# Sequence changes in a minibinder against integration host factor subunit alpha

The target is integration host factor subunit alpha.

Target sequence: MRKSDISRRIADQTGFKQIKADDVVDVILQEIKQTLSRGESVILRRFGTFEVYAKNARDGRNPKTGEPAEIAARNIVRFKPGKPFKDAVNNLLLVETNKS

Starting binder sequence: DNEEGSPDDEEKMLAIIGEPLIEASFKGLKAMKKKRKKAKSKKELLAARKEAAFRIAGIFGNKSIRRRIAERIKEVVNQ

Structure prediction before any mutation:
Amino acid sequence: MRKSDISRRIADQTGFKQIKADDVVDVILQEIKQTLSRGESVILRRFGTFEVYAKNARDGRNPKTGEPAEIAARNIVRFKPGKPFKDAVNNLLLVETNKS
Amino acid sequence: DNEEGSPDDEEKMLAIIGEPLIEASFKGLKAMKKKRKKAKSKKELLAARKEAAFRIAGIFGNKSIRRRIAERIKEVVNQ
Repeated sequence: MRKSDISRRIADQTGFKQIKADDVVDVILQEIKQTLSRGESVILRRFGTFEVYAKNARDGRNPKTGEPAEIAARNIVRFKPGKPFKDAVNNLLLVETNKS
Repeated sequence: DNEEGSPDDEEKMLAIIGEPLIEASFKGLKAMKKKRKKAKSKKELLAARKEAAFRIAGIFGNKSIRRRIAERIKEVVNQ
């Protein structure tokens, strides 16, 4: 789902101009990104929480193939779904697979 | 190997937050339209804008984030 898809749905449902819907979405995305960049979690009521985990750089190997694998230091963002947001259970599983 | 580049991470974030964002924005902006239609003063127009900002910002549980977003959204929805 792209930003423009979200903005279009907001504009369609509210009768607001596309430009105004875009501005609202931009404010929210910018704040989420900035907060996560500072290492702070972002709580979305009724939906879940974006949590930030720091991972240290280290040398490693793929244990199955034995090939060298350099793991760079990075921040990892996980989404933990809230109780009323059942569809996010699938997203939780996808997020964990994508982070390896 | 790990690509935490902005475009892919943004798309994943949007896939997760898209529906809650649409729901909160719809409720906030719909309420603002109703109040603006009834408003007879500049004070009432400002109150309608304030309500929309608080409703949209209300999807966040963090007080500091809610405050920052509400201020920014008030500027955006002013029309």

Every structure and binding outcome here is computed, and none has been measured.

## Phenylalanine 60 to leucine, isoleucine 69 to alanine

Is this variant predicted to bind more strongly than the starting design?

Result: Yes, it appears to, and it becomes the incumbent, the design that later substitutions build on. In a binder loop, Leu60 keeps phenylalanine's contacts with target Ile28 and Ile32 but gives up Val42 and Leu44. In helix 3, Ala69 only grazes target Ile28 and Glu31, where isoleucine packs. Smaller side chains may fit this patch more easily, though neither substitution is tested alone.

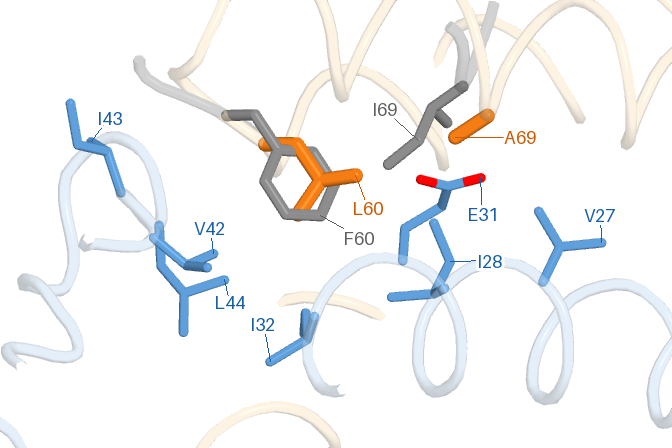
Phenylalanine 60 to leucine and isoleucine 69 to alanine, old side chains gray and new orange, with target residues including Ile28, Glu31 and Ile32 in blue. Here and below, any dashes link polar atoms that lie close in one sampled model; only those that persist from model to model count as bonds in the text.

## Asparagine 62 to methionine, isoleucine 73 to tryptophan

Does this variant lose predicted affinity?

Result: Yes, a great deal, and it cannot be placed reliably on the target. The incumbent's loop residue Asn62 hydrogen-bonds to the target backbone at Ser41 and Ile43, while its helix 3 Ile73 lies against target Val24, Val27 and Ile28. Methionine cannot donate those bonds and tryptophan may be too bulky, so either could be responsible.

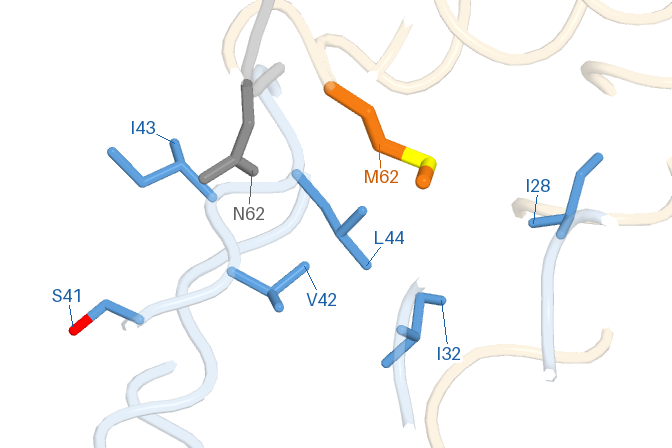
Asparagine 62 to methionine, with target Ser41, Val42 and Ile43.

## Leucine 14 to phenylalanine, isoleucine 59 to valine

Could these substitutions boost binding?

Result: No, predicted binding stays about level. In helix 1, Phe14 adds target Val25 to leucine's contacts with Lys3, Ile6 and Leu29. In helix 2, Val59 retains the backbone hydrogen bond to target Arg45, which needs no particular side chain.

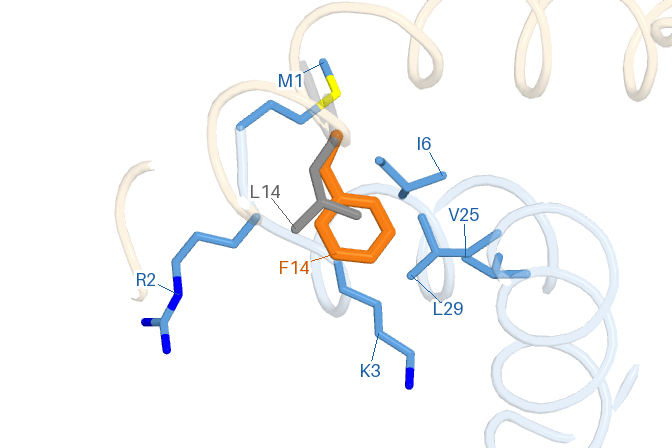
Leucine 14 to phenylalanine, with target Lys3, Ile6, Val25 and Leu29.

## Leucine 14 to valine, leucine 21 to valine

Where does this variant stand relative to the incumbent?

Result: Level with it in predicted binding. Both helix 1 valines keep the leucines' contacts, including target Ile6, suggesting that shorter hydrophobic side chains suffice here.

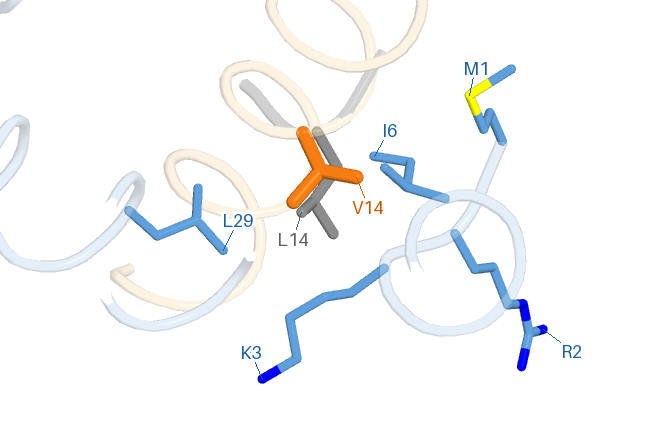
Leucine 14 to valine, with target Arg2, Lys3, Ile6 and Leu29.

## Arginine 49 to lysine, glycine 58 to serine

Would these helix 2 substitutions be a step backward?

Result: No, the prediction is more like standing still. Lys49 loses arginine's packing on target Phe16 but escapes the like charge of target Lys20, effects that may cancel. Binder Ser58, like glycine, merely brushes target Arg45.

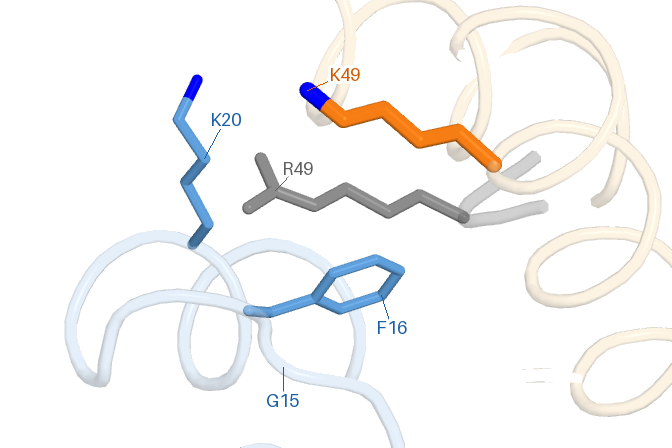
Arginine 49 to lysine, with target Gly15, Phe16 and Lys20.

## Phenylalanine 26 to valine

Is the phenylalanine 26 to valine variant worse at binding than the incumbent?

Result: No, it is predicted to be better and becomes the incumbent. From helix 1, phenylalanine reaches only target Gln13, whereas valine meets Ile10, Gln13 and Thr14. Binder Ile22 also gains target Ile10. The compact side chain probably lets the two helices settle together.

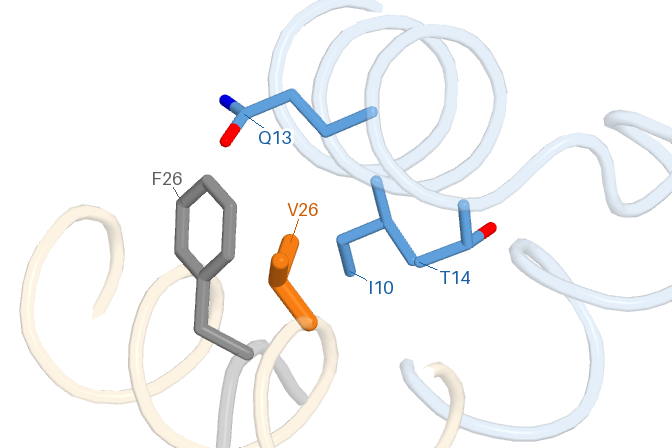
Phenylalanine 26 to valine, with the old binder overlaid on the new pose beside target Ile10, Gln13 and Thr14.

## Aspartate 1 to threonine, alanine 57 to methionine

Is this variant predicted to bind more strongly?

Result: No, it appears to bind more weakly. Binder position 1 makes no lasting contact either way. In helix 2, Met57 presses on target Ile28, which alanine scarcely reaches, but binder Met13, Ile17 and Glu19 each lose a contact. The added bulk may disturb the seating of helix 1.

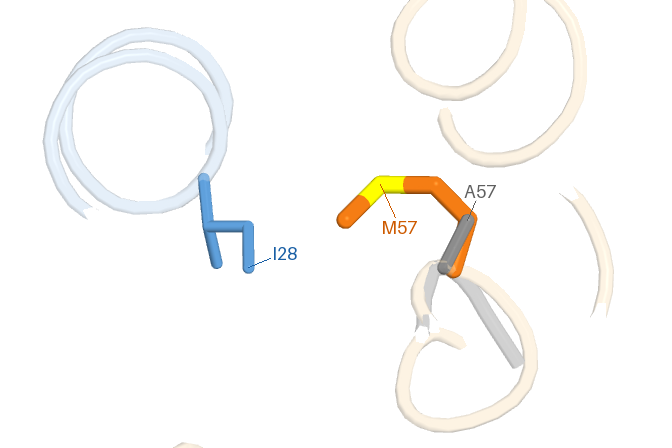
Alanine 57 to methionine, with target Ile28.

## Glycine 5 to isoleucine

Does the glycine 5 to isoleucine variant lose affinity?

Result: No, predicted affinity is preserved. Glycine in the binder's opening loop has no stable partner, while Ile5 packs against target Val77 and forms a backbone hydrogen bond with it. These added contacts bring no evident benefit.

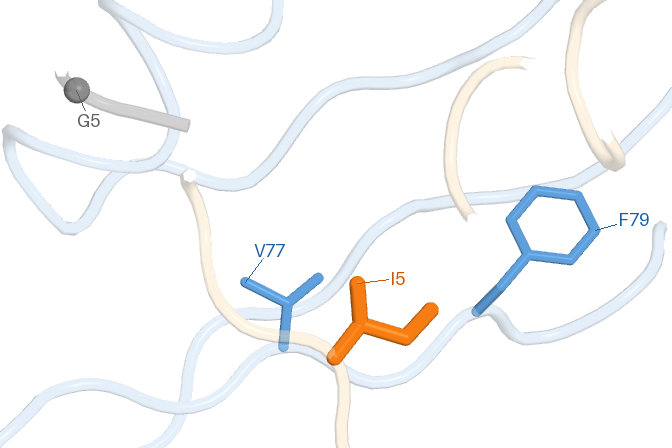
Glycine 5 to isoleucine, with the old binder overlaid on the new pose beside target Val77 and Phe79.

## Arginine 36 to alanine, leucine 60 to lysine

Could this pair boost binding?

Result: No, it is predicted to reduce binding. In helix 1, Ala36 gives up only a glancing contact with target Phe16. Binder Lys60 leaves target Ile32 for Leu44 and Phe47, and takes over the backbone bond to target Arg45 from binder Ile59. A charge among hydrophobic residues is the likelier cost, though the round does not isolate it.

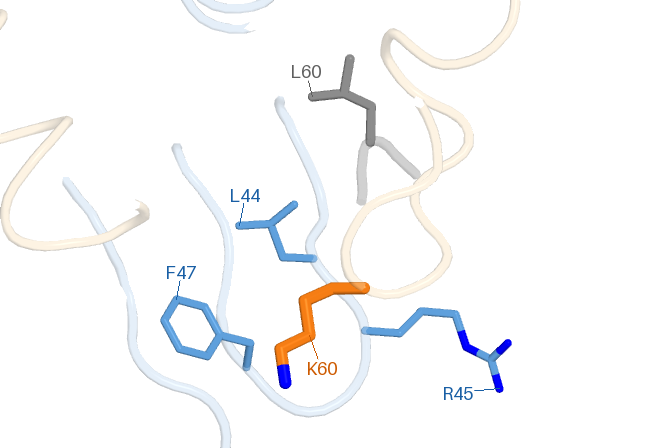
Leucine 60 to lysine, with the old binder overlaid on the new pose beside target Leu44, Arg45 and Phe47.

## Glycine 5 to methionine, valine 77 to leucine

Where do these substitutions leave the binder relative to the incumbent?

Result: Ahead in predicted binding, so both are carried forward. Unlike glycine, Met5 rests against target Val77. The binder's own Leu77, in helix 3, only skims target Val24, much as valine does. Isoleucine at position 5 reaches target Val77 without benefit, so that contact alone does not explain the gain.

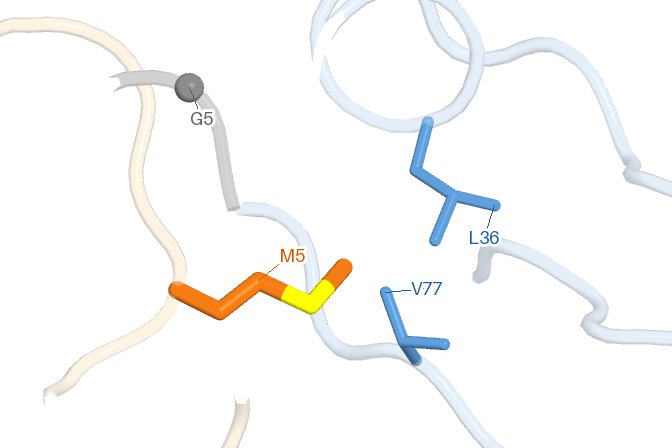
Glycine 5 to methionine, with the old binder overlaid on the new pose beside target Leu36 and Val77.

## Methionine 5 to phenylalanine, arginine 68 to tyrosine

Would this pair be a step backward?

Result: No, predicted binding hardly moves. Binder Phe5 adds target Phe50 and a backbone bond to target Val77. In helix 3, Tyr68 still touches target Glu31 but loses arginine's salt bridge to it, along with the like-charge approach to target Arg38. Gains and losses may balance.

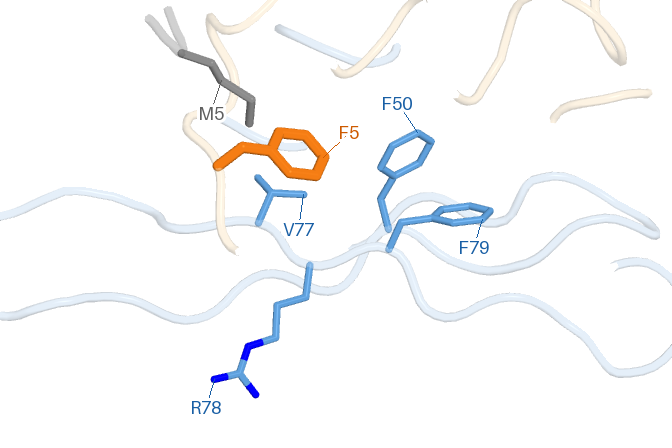
Methionine 5 to phenylalanine, with target Phe50 and Val77.

## Lysine 30 to leucine, glutamine 79 to serine

Is this variant worse at binding than the incumbent?

Result: No, the two are predicted to be comparable. In helix 1, Leu30 packs against target Thr14, which lysine hardly reaches. The binder's terminal Ser79 keeps a backbone hydrogen bond to target Lys20 and adds a side-chain one. Such contacts may be too peripheral to matter.

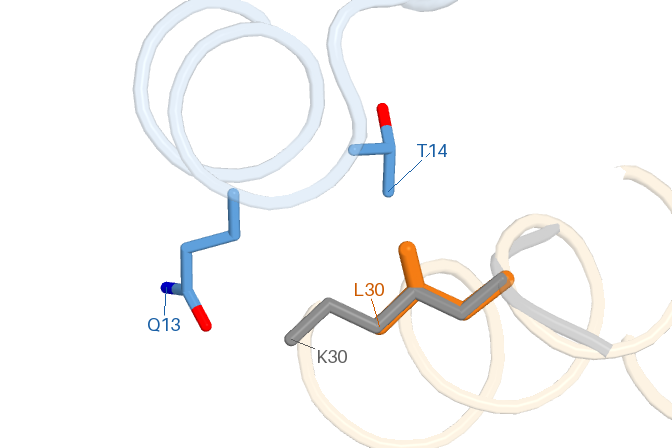
Lysine 30 to leucine, with target Gln13 and Thr14.

## Methionine 32 to leucine, arginine 36 to methionine

Could these helix 1 substitutions boost binding?

Result: Yes, they are predicted to, and the variant becomes the incumbent. Leu32 packs against target Phe16 and Met36 grazes it, as their predecessors do. Binder Lys33 shifts its hydrogen bond from the backbone of target Thr14 to Gly15. These small differences do not clearly explain the gain.

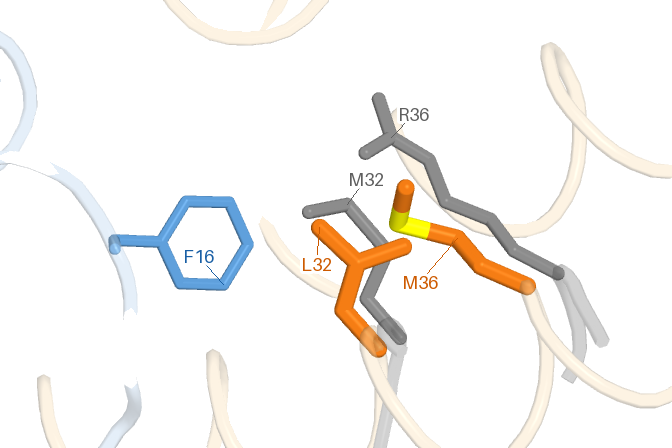
Methionine 32 to leucine and arginine 36 to methionine, with target Phe16.

## Glutamate 10 to glycine

Does the glutamate 10 to glycine variant lose affinity?

Result: No, computed affinity holds. This helix 1 position gives up a salt bridge to target Lys33 and its packing on target Leu29. Salt bridges exposed to water often contribute little, which may apply here.

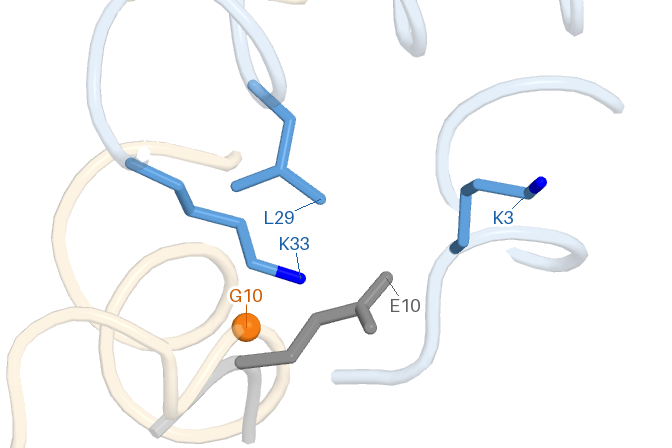
Glutamate 10 to glycine, with target Lys3, Leu29 and Lys33.

## Lysine 42 to glutamate, isoleucine 65 to alanine

Where does this variant stand against the incumbent?

Result: About level in predicted binding. Position 42, in helix 2, has no steady partner with either charge. In helix 3, Ala65 trades target Thr35 for Glu31, which binder Leu60 and Ala69 now also touch, perhaps compensating for the lost bulk.

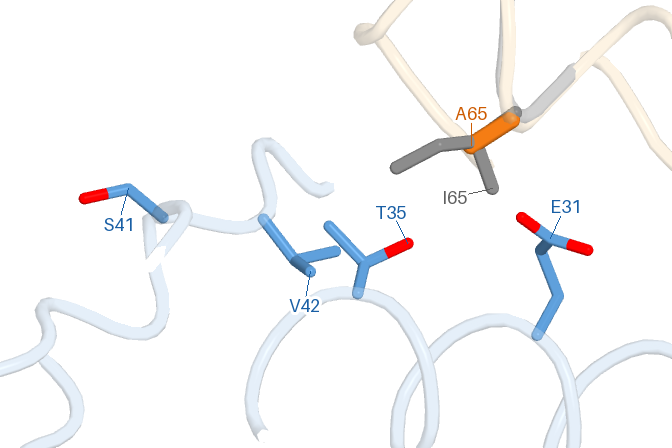
Isoleucine 65 to alanine, with target Glu31 and Thr35.

## Alanine 69 to glycine

Would alanine 69 to glycine be a step backward?

Result: No, the prediction amounts to standing still. In helix 3, alanine only brushes target Val27, Ile28 and Glu31, and glycine still skims Val27 and Glu31, so there is probably little packing to lose.

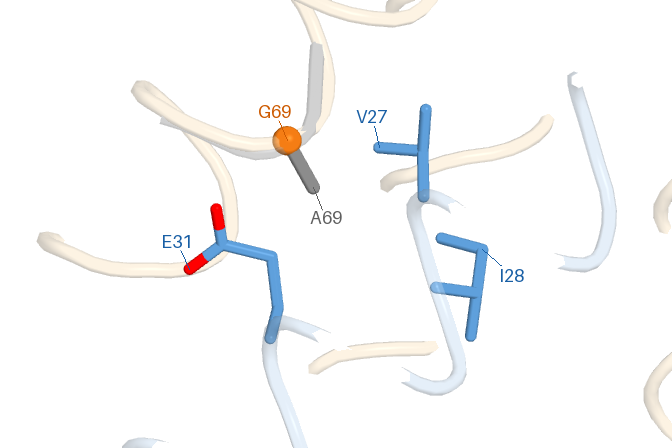
Alanine 69 to glycine, with target Val27, Ile28 and Glu31.

## The best design

The last incumbent carries Met5, Val26, Leu32, Met36, Leu60, Ala69 and Leu77. Its predicted binding is far better than the starting design's, and its interface is modelled with confidence.

Final sequence: DNEEMSPDDEEKMLAIIGEPLIEASVKGLKALKKKMKKAKSKKELLAARKEAAFRIAGILGNKSIRRRAAERIKEVLNQ

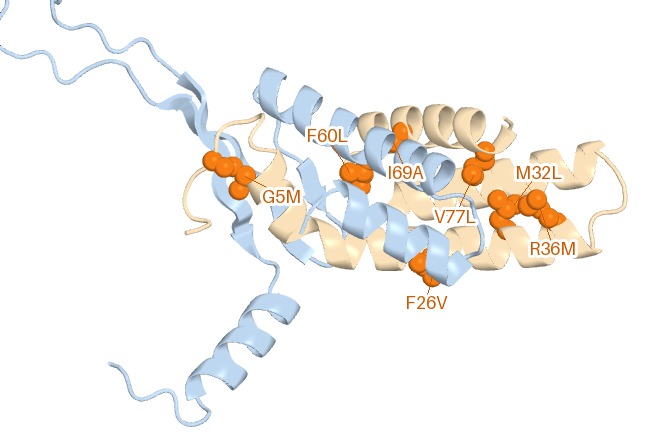
The whole final complex, target pale blue and binder pale orange, with side chains that differ from the start as orange spheres.

## What does this target want from a binder?

The predictions favor hydrophobic side chains of moderate size. Binder positions 14, 21, 22 and 26 cover the target helices around Ile6, Ile10 and Val25. Valine suffices at 14 and 21, and at 26 it gives the only gain traced to a single substitution. Binder Leu29 and Leu32 meet target Phe16, while binder Met5, Met13, Ile16 and Ile17 gather around target Phe50.

Further along, the favored design sets Leu60 against target Ile32 and Ile73 against target Val24, Val27 and Ile28. Binder Ile59, Gly61 and Asn62 hydrogen-bond to the target backbone between Ser41 and Arg45. Binder positions 10, 65 and 69 tolerate small residues.

The predictions argue against a positive charge at binder position 60, extra bulk at 57, and especially methionine at 62 with tryptophan at 73, although each warning comes from paired substitutions. Overall, they favor side chains that fit the available space over those that simply add contacts.